# Fitting a nanobody to an acidic face of ribosomal protein bS6

Glutamates are awkward to cover: a binder that takes away their water has to offer hydrogen bonds or positive charge in exchange. That is the problem at this site on small ribosomal subunit protein bS6 from Planctomycetota, where acidic groups on a helix and a strand sit beside nonpolar side chains. All structures and binding outcomes here come from computation, not measurement.

Target sequence: MAERLYECMFLLDSGRYAQDPQGTEKIVQEILERCEAELVVSTPWQEGKLAYEIDGHRKGLHYLTYFKMDASQVTAFARICKLNEVVIRQLLLDHDEKLFSLLTQQVQPPESEESQEEPVAVGAGAEKSSTDDASSTEGDK

Starting nanobody: DVQLQASGGGSVQAGGSLRLSCVASQNISDFYNMGWYRQVPGSQRERVALIGYSNTRYAGSVEGRFTISRDNAKNSIYLQMNNLKPEDSAVYYCRAQYRYSYWGQGTQVTVSS

Predicted structure:
Amino acid sequence: MAERLYECMFLLDSGRYAQDPQGTEKIVQEILERCEAELVVSTPWQEGKLAYEIDGHRKGLHYLTYFKMDASQVTAFARICKLNEVVIRQLLLDHDEKLFSLLTQQVQPPESEESQEEPVAVGAGAEKSSTDDASSTEGDK
Amino acid sequence: DVQLQASGGGSVQAGGSLRLSCVASQNISDFYNMGWYRQVPGSQRERVALIGYSNTRYAGSVEGRFTISRDNAKNSIYLQMNNLKPEDSAVYYCRAQYRYSYWGQGTQVTVSS
Repeated sequence: MAERLYECMFLLDSGRYAQDPQGTEKIVQEILERCEAELVVSTPWQEGKLAYEIDGHRKGLHYLTYFKMDASQVTAFARICKLNEVVIRQLLLDHDEKLFSLLTQQVQPPESEESQEEPVAVGAGAEKSSTDDASSTEGDK
Repeated sequence: DVQLQASGGGSVQAGGSLRLSCVASQNISDFYNMGWYRQVPGSQRERVALIGYSNTRYAGSVEGRFTISRDNAKNSIYLQMNNLKPEDSAVYYCRAQYRYSYWGQGTQVTVSS
């Protein structure tokens, strides 16, 4: 199995996103499911006017994703994106493990927002129930 | 913020069965990827079973013995574990993914020979 670590910046139809953010995000997740990808993190990145019109769109939402996927799926991924009416463009990059870790950490929410539990959990922090060799996360107390 | 509560672990002899449950604090129907992972002390957490909107996937070591399911009306996912082996002993964690991963507290499964 040749699982690789990918970043994909999607350019999505911003009108659809404004009307149904969750439904638009679900479309991206369904593309990933069809490719048997495991999503690590996703976030809307930036919405705004495009430098030039693309396929009749003058605005778009940049939607950032990081996921794991078998490299054999790359061609299918590109084809599925091109056929999807919500995806205007996509840019798929592969990364080594070190860089992937750094990039995904930069886009994750604060773990301690609710509770932070280390380890044996998480996003890294779950003990507490579950905190032995460390103390952080999970939130319950 | 999403909270997950895992339960159903315990001790069982080899060949036995257990059913793990994971209940979410909010509606799970929009979560793309939910699943079960397990961890033995000193090792990294490993993927056991995933369930998406329409697909399931299993680690090779558990395929045919474990079944993942979801019940969106009860905000829950389950892992039916049959024909358990000592090497299945671990702390099992549930995970839900929307934009980020949310993890439950672990539940210990111990399989004695």

Numbering is sequential along each chain, not an antibody scheme. Initially, binder Arg47 and Arg95 form salt bridges with target Glu38, while binder Arg99 pairs with target Glu25. Each step modifies the running best, and substituted residues always belong to the binder.

## Step 1: serine in place of Tyr53

In CDR2, Tyr53 rests against target Lys26. With serine, predicted affinity rises, giving a new running best.

Ser53 hydrogen-bonds to target Glu33 through both side chain and backbone. The binder shifts, bringing its Phe31 against the target helix and separating its Asp1 from the like-charged target Glu114. The gain may reflect this repositioning as much as the serine itself.

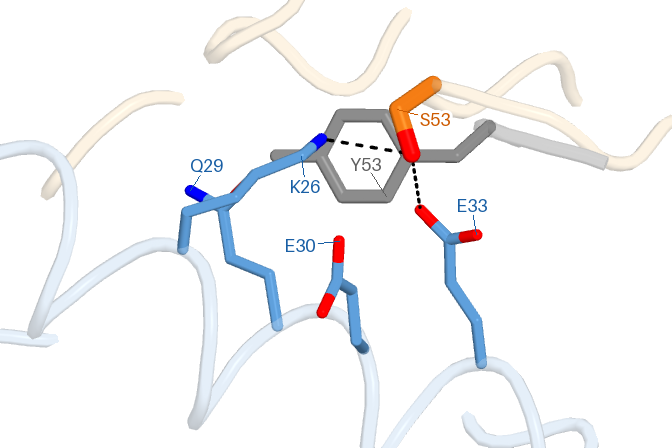
Serine in place of Tyr53 near target Lys26, Gln29 and Glu33, with the old side chain gray, the new one orange and target residues blue. Dashes in these pictures mark polar contacts in a single prediction; the discussion ignores those that don't recur across predictions.

## Step 2: phenylalanine in place of Tyr32

Tyr32, in CDR1, now has no stable contact with the target. The predicted effect is neutral, and the tyrosine stays.

Phenylalanine finds no partner either, which probably explains the indifference. In CDR2, Asn55 takes over hydrogen bonding to target Glu33 from Ser53 and Ser54.

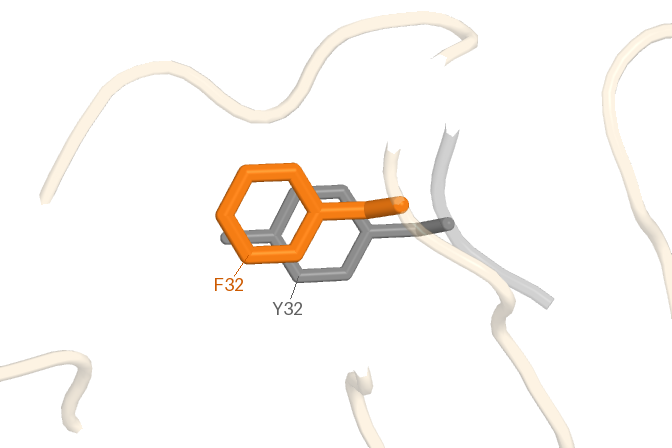
Phenylalanine in place of Tyr32, with no target residue close enough to draw.

## Step 3: phenylalanine in place of Tyr98, valine in place of Arg99

Both CDR3 residues engage target Glu25, Tyr98 by a hydrogen bond and Arg99 by a salt bridge. Arg99 also bonds to target Tyr17 and pairs backbones with Ser42. The calculation strongly disfavors the pair, which is dropped.

No reliable binding arrangement emerges. Neither new side chain can donate a hydrogen bond to Glu25, a plausible cause, though their effects cannot be separated.

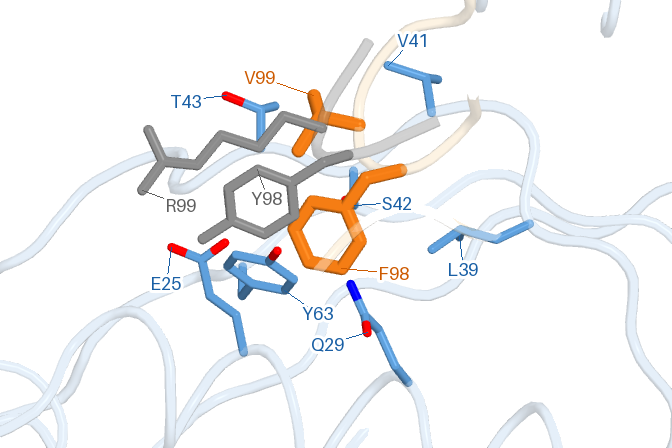
Phenylalanine in place of Tyr98 and valine in place of Arg99, laid onto the earlier pose near target Glu25 and Ser42.

## Step 4: threonine in place of Ser101

Ser101, in CDR3, hydrogen-bonds to the backbone of target Val40. Predicted affinity falls sharply, so serine remains.

The variant cannot be placed on the target with confidence. Threonine keeps the hydroxyl and adds only a methyl group, and the contacts do not explain so large a loss.

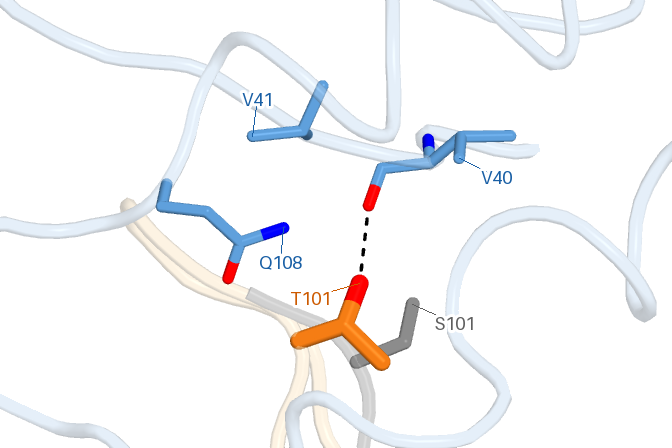
Threonine in place of Ser101 near target Val40, Val41 and Gln108.

## Step 5: asparagine in place of Gln97

Gln97 of CDR3 lies against target Leu39 and Val40. The predicted effect is strongly negative, and the substitution is discarded.

Again there is no trustworthy pose. Shortening the side chain may withdraw carbon from this nonpolar patch and put the polar amide in its place.

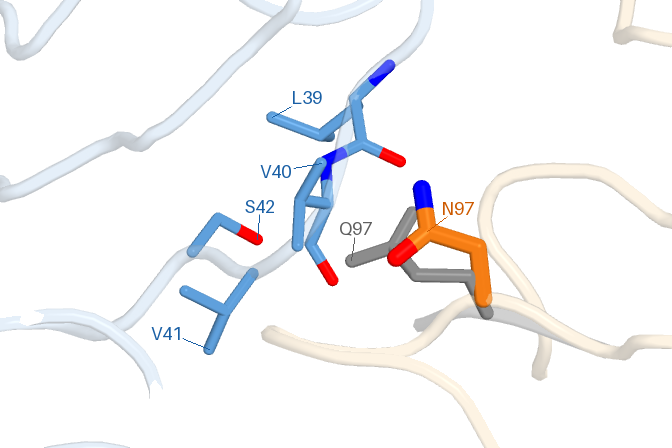
Asparagine in place of Gln97, laid onto the earlier pose beside target Leu39 and Val40.

## Step 6: glutamine in place of Asn33, arginine in place of Tyr100

Asn33 in CDR1 only grazes target Gln29, Glu33 and Leu39, while Tyr100 in CDR3 leans on target Val41, Gln108 and Pro109. The calculation favors the combination, and both substitutions carry forward.

Gln33 reaches the backbone of target Ala37, and Arg100 keeps the Pro109 contact. As the binder moves, its Tyr32 meets the target and its Phe31 lets go. Glutamine's longer reach and arginine's charge near an acidic stretch could each help, but neither is tested alone.

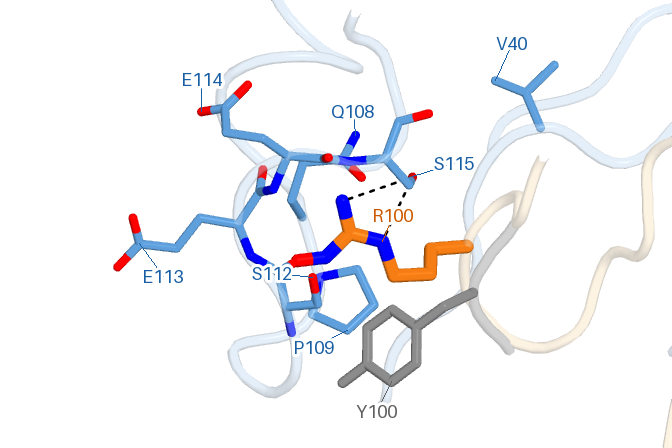
Arginine in place of Tyr100 near target Gln108, Pro109 and Glu114, with the old binder laid onto the new pose.

## Step 7: methionine in place of Leu50

Leu50 of CDR2 sits against target Glu38. Here the predicted effect is positive, and methionine joins the running best.

Met50 touches the same glutamate, but the pose adjusts. Binder Tyr32 replaces Tyr98 as a hydrogen-bond partner of target Glu25, and binder Gln33 bonds to target Gln29. A flexible, unbranched chain may let the surfaces settle together more easily.

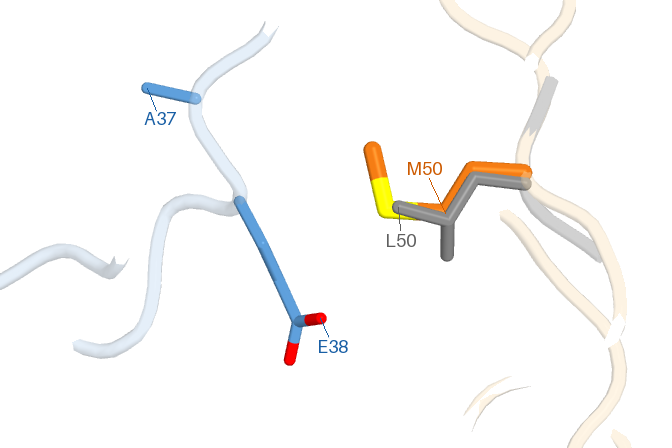
Methionine in place of Leu50 beside target Ala37 and Glu38.

## Step 8: threonine in place of Ser101

In the current pose, Ser101 merely brushes target Val40. Predicted affinity holds about level, so the running best is unchanged.

Thr101 hydrogen-bonds to the Val40 backbone and binder Gln97 bonds to target Ser42, while binder Gln33 loses target Gln29. These changes may cancel. The contrast with step 4 shows how much a substitution can depend on its surroundings.

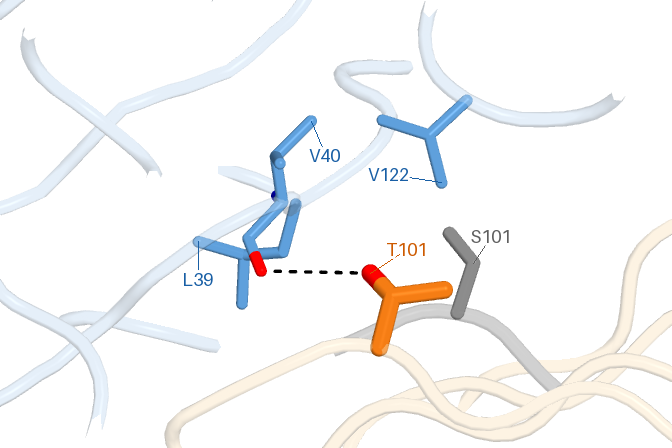
Threonine in place of Ser101 near target Leu39 and Val40.

## Step 9: phenylalanine in place of Tyr32, threonine in place of Ser101

Tyr32 now bonds to target Glu25 and Gln29 and touches Lys26 and Leu39; Ser101 still just brushes target Val40. Together the substitutions raise predicted affinity, and both are kept.

Phe32 nestles against Gln29 and Leu39, Thr101 bonds to the Val40 backbone, and binder Tyr98 regains Glu25. Since threonine alone was neutral on this design, phenylalanine appears to make the difference, at least in its company. Removing the hydroxyl may free Glu25 for Tyr98.

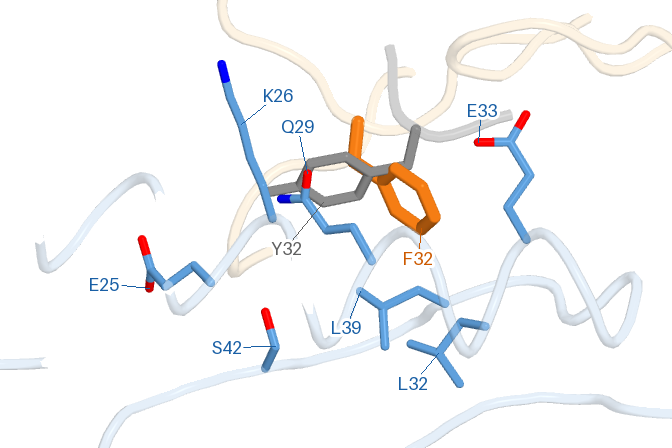
Phenylalanine in place of Tyr32 among target Glu25, Gln29 and Leu39.

## Step 10: tyrosine in place of Ser53, isoleucine in place of Gln97

Ser53 bonds to target Glu33 through its backbone, and Gln97 covers target Leu39 and Val40. The calculation shows no real preference, and neither substitution is adopted.

Tyr53 keeps the backbone bond and spreads over target Lys26, Gln29 and Glu30. Ile97 covers the same patch as glutamine, while binder Thr101 loses its bond to Val40. Either both positions are tolerant here or their effects offset.

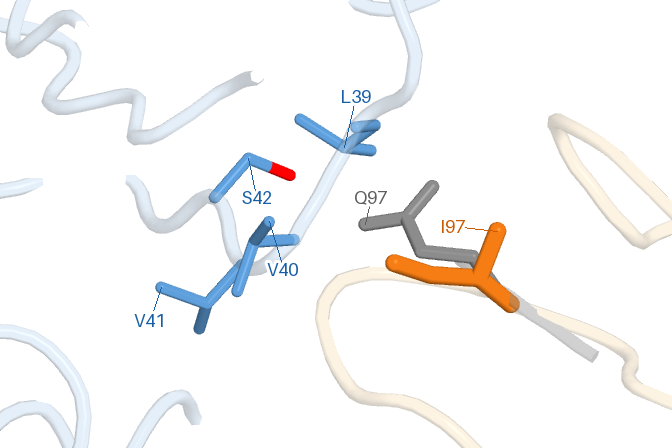
Isoleucine in place of Gln97 beside target Leu39 and Val40.

## Step 11: tyrosine in place of Met50, tyrosine in place of Arg100

Met50 contacts target Glu38, and Arg100 contacts target Gln108. Predicted affinity drops steeply, leaving the running best as it was.

Tyr50 loses Glu38 and only skims target Glu33 and Ala37, while Tyr100 lies along target Val41, Gln108 and Pro109. A rigid ring may fit poorly at position 50, though losing the positive charge at 100 could also matter.

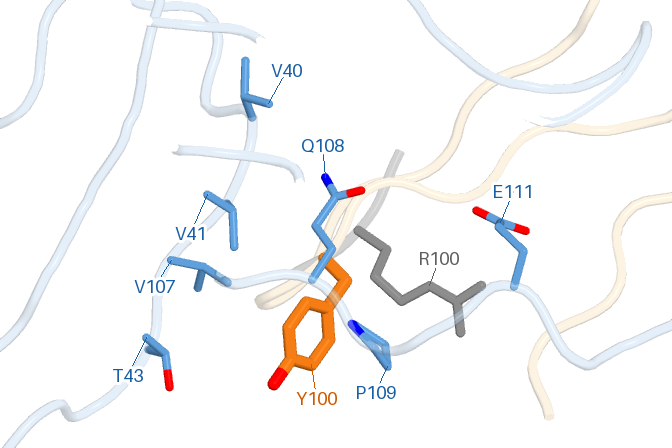
Tyrosine in place of Arg100 near target Val41, Gln108 and Pro109.

## Step 12: tyrosine in place of Phe32, aspartate in place of Tyr98

Phe32 touches target Gln29 and Leu39, and Tyr98 hydrogen-bonds to target Glu25. This pair is heavily disfavored by the calculation and set aside.

Tyr32 takes over Glu25, and Asp98 makes little contact. Binder Gln33 loses its bonds to the target backbone, and Met50 leaves target Glu38. Repulsion between aspartate and this acidic face is a reasonable suspect, but the reversal at 32 may contribute.

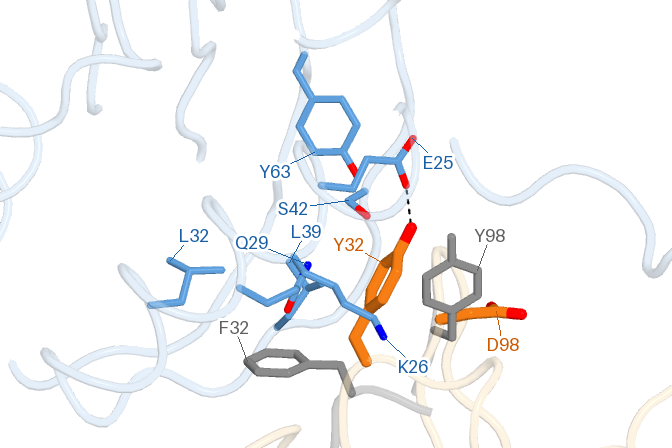
Tyrosine in place of Phe32 and aspartate in place of Tyr98 near target Glu25, Gln29 and Leu39.

## Step 13: histidine in place of Ser53

Ser53 holds target Glu33 by a backbone hydrogen bond. The predicted effect is negligible, and serine is retained.

His53 preserves that bond, touches target Lys26 and bonds to Gln29. The extra contacts bring no evident benefit, suggesting that in this pose the backbone matters more than the side chain.

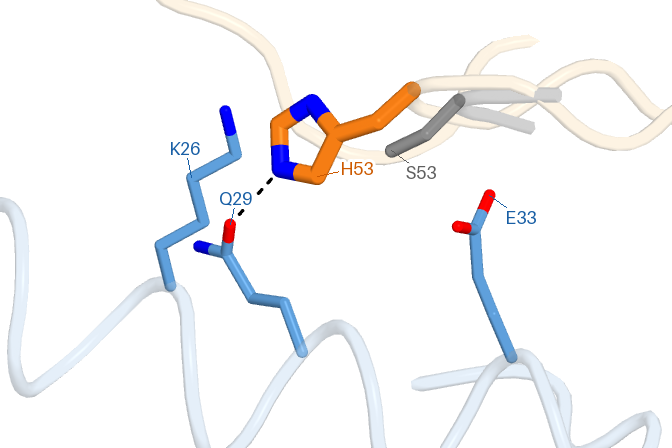
Histidine in place of Ser53 near target Lys26, Gln29 and Glu33.

## Step 14: histidine in place of Ser54, histidine in place of Arg99

The Ser54 backbone bonds to target Glu33. Arg99 forms a salt bridge with target Glu25, pairs backbones with Ser42 and touches Pro44. Predicted affinity scarcely moves, so the running best stands.

Both backbone interactions survive. His54 adds a hydrogen bond to target Glu30, and His99 makes one to Glu25. A donor may therefore suffice at 99, unless His54 is masking a loss.

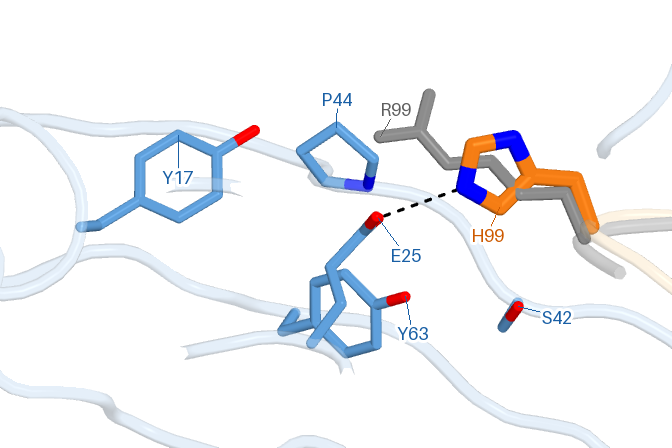
Histidine in place of Arg99 near target Glu25, Ser42 and Pro44.

## Step 15: glycine in place of Arg100, alanine in place of Thr101

Arg100 lies against target Gln108, and Thr101 bonds to the target Val40 backbone. The predicted effect is negative, and the pair is not kept.

Gly100 makes only glancing contact, Ala101 has no lasting partner, and framework Tyr37 no longer rests against target Glu38. Lost charge, the missing hydroxyl and a floppier loop could all contribute.

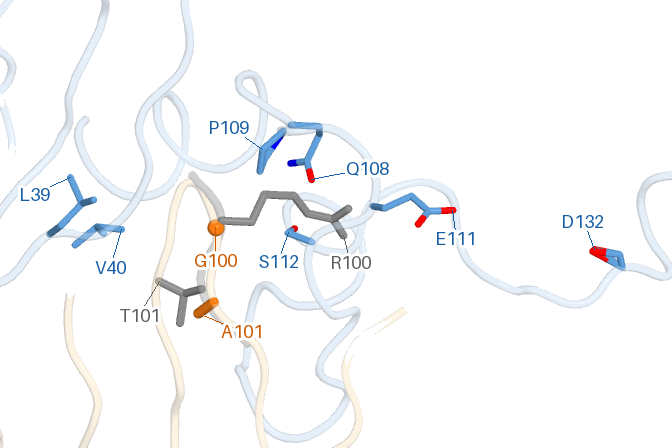
Glycine in place of Arg100 and alanine in place of Thr101 near target Val40, Gln108 and Pro109.

## The overall best design

The best design comes from step 9 and carries Phe32, Gln33, Met50, Ser53, Arg100 and Thr101. Its predicted affinity is far above that of the start, and its interface is modelled with confidence.

Final nanobody: DVQLQASGGGSVQAGGSLRLSCVASQNISDFFQMGWYRQVPGSQRERVAMIGSSNTRYAGSVEGRFTISRDNAKNSIYLQMNNLKPEDSAVYYCRAQYRRTYWGQGTQVTVSS

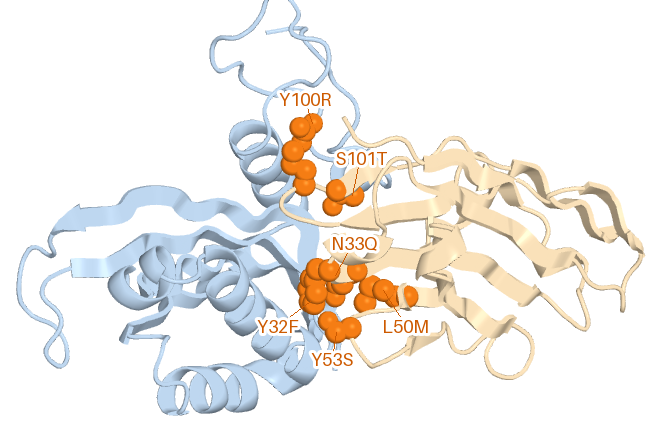
The final complex, with the target pale blue, the binder pale orange and side chains that differ from the start as orange spheres.

## What this target wants from a binder

The predictions favor positive charges and hydrogen-bond donors facing the glutamates. Binder Tyr37, Arg47 and Arg95, none of them varied, surround target Glu38, with flexible Met50 alongside. Binder Tyr98 and Arg99 hold target Glu25, and the backbone of binder positions 53 to 55 holds target Glu33, with some freedom in the side chains at 53 and 54.

Along the target strand, the favored design covers Leu39 with binder Phe32 and Gln97, and bonds to the backbone through binder Gln33, Arg95, Arg99 and Thr101. Phe32 and Thr101 depend on context and are best carried together.

The predictions argue against asparagine at binder position 97. They also disfavor combinations that strip the donors from 98 and 99, put an acid at 98, place tyrosines at 50 and 100, or trim 100 and 101 to minimal side chains.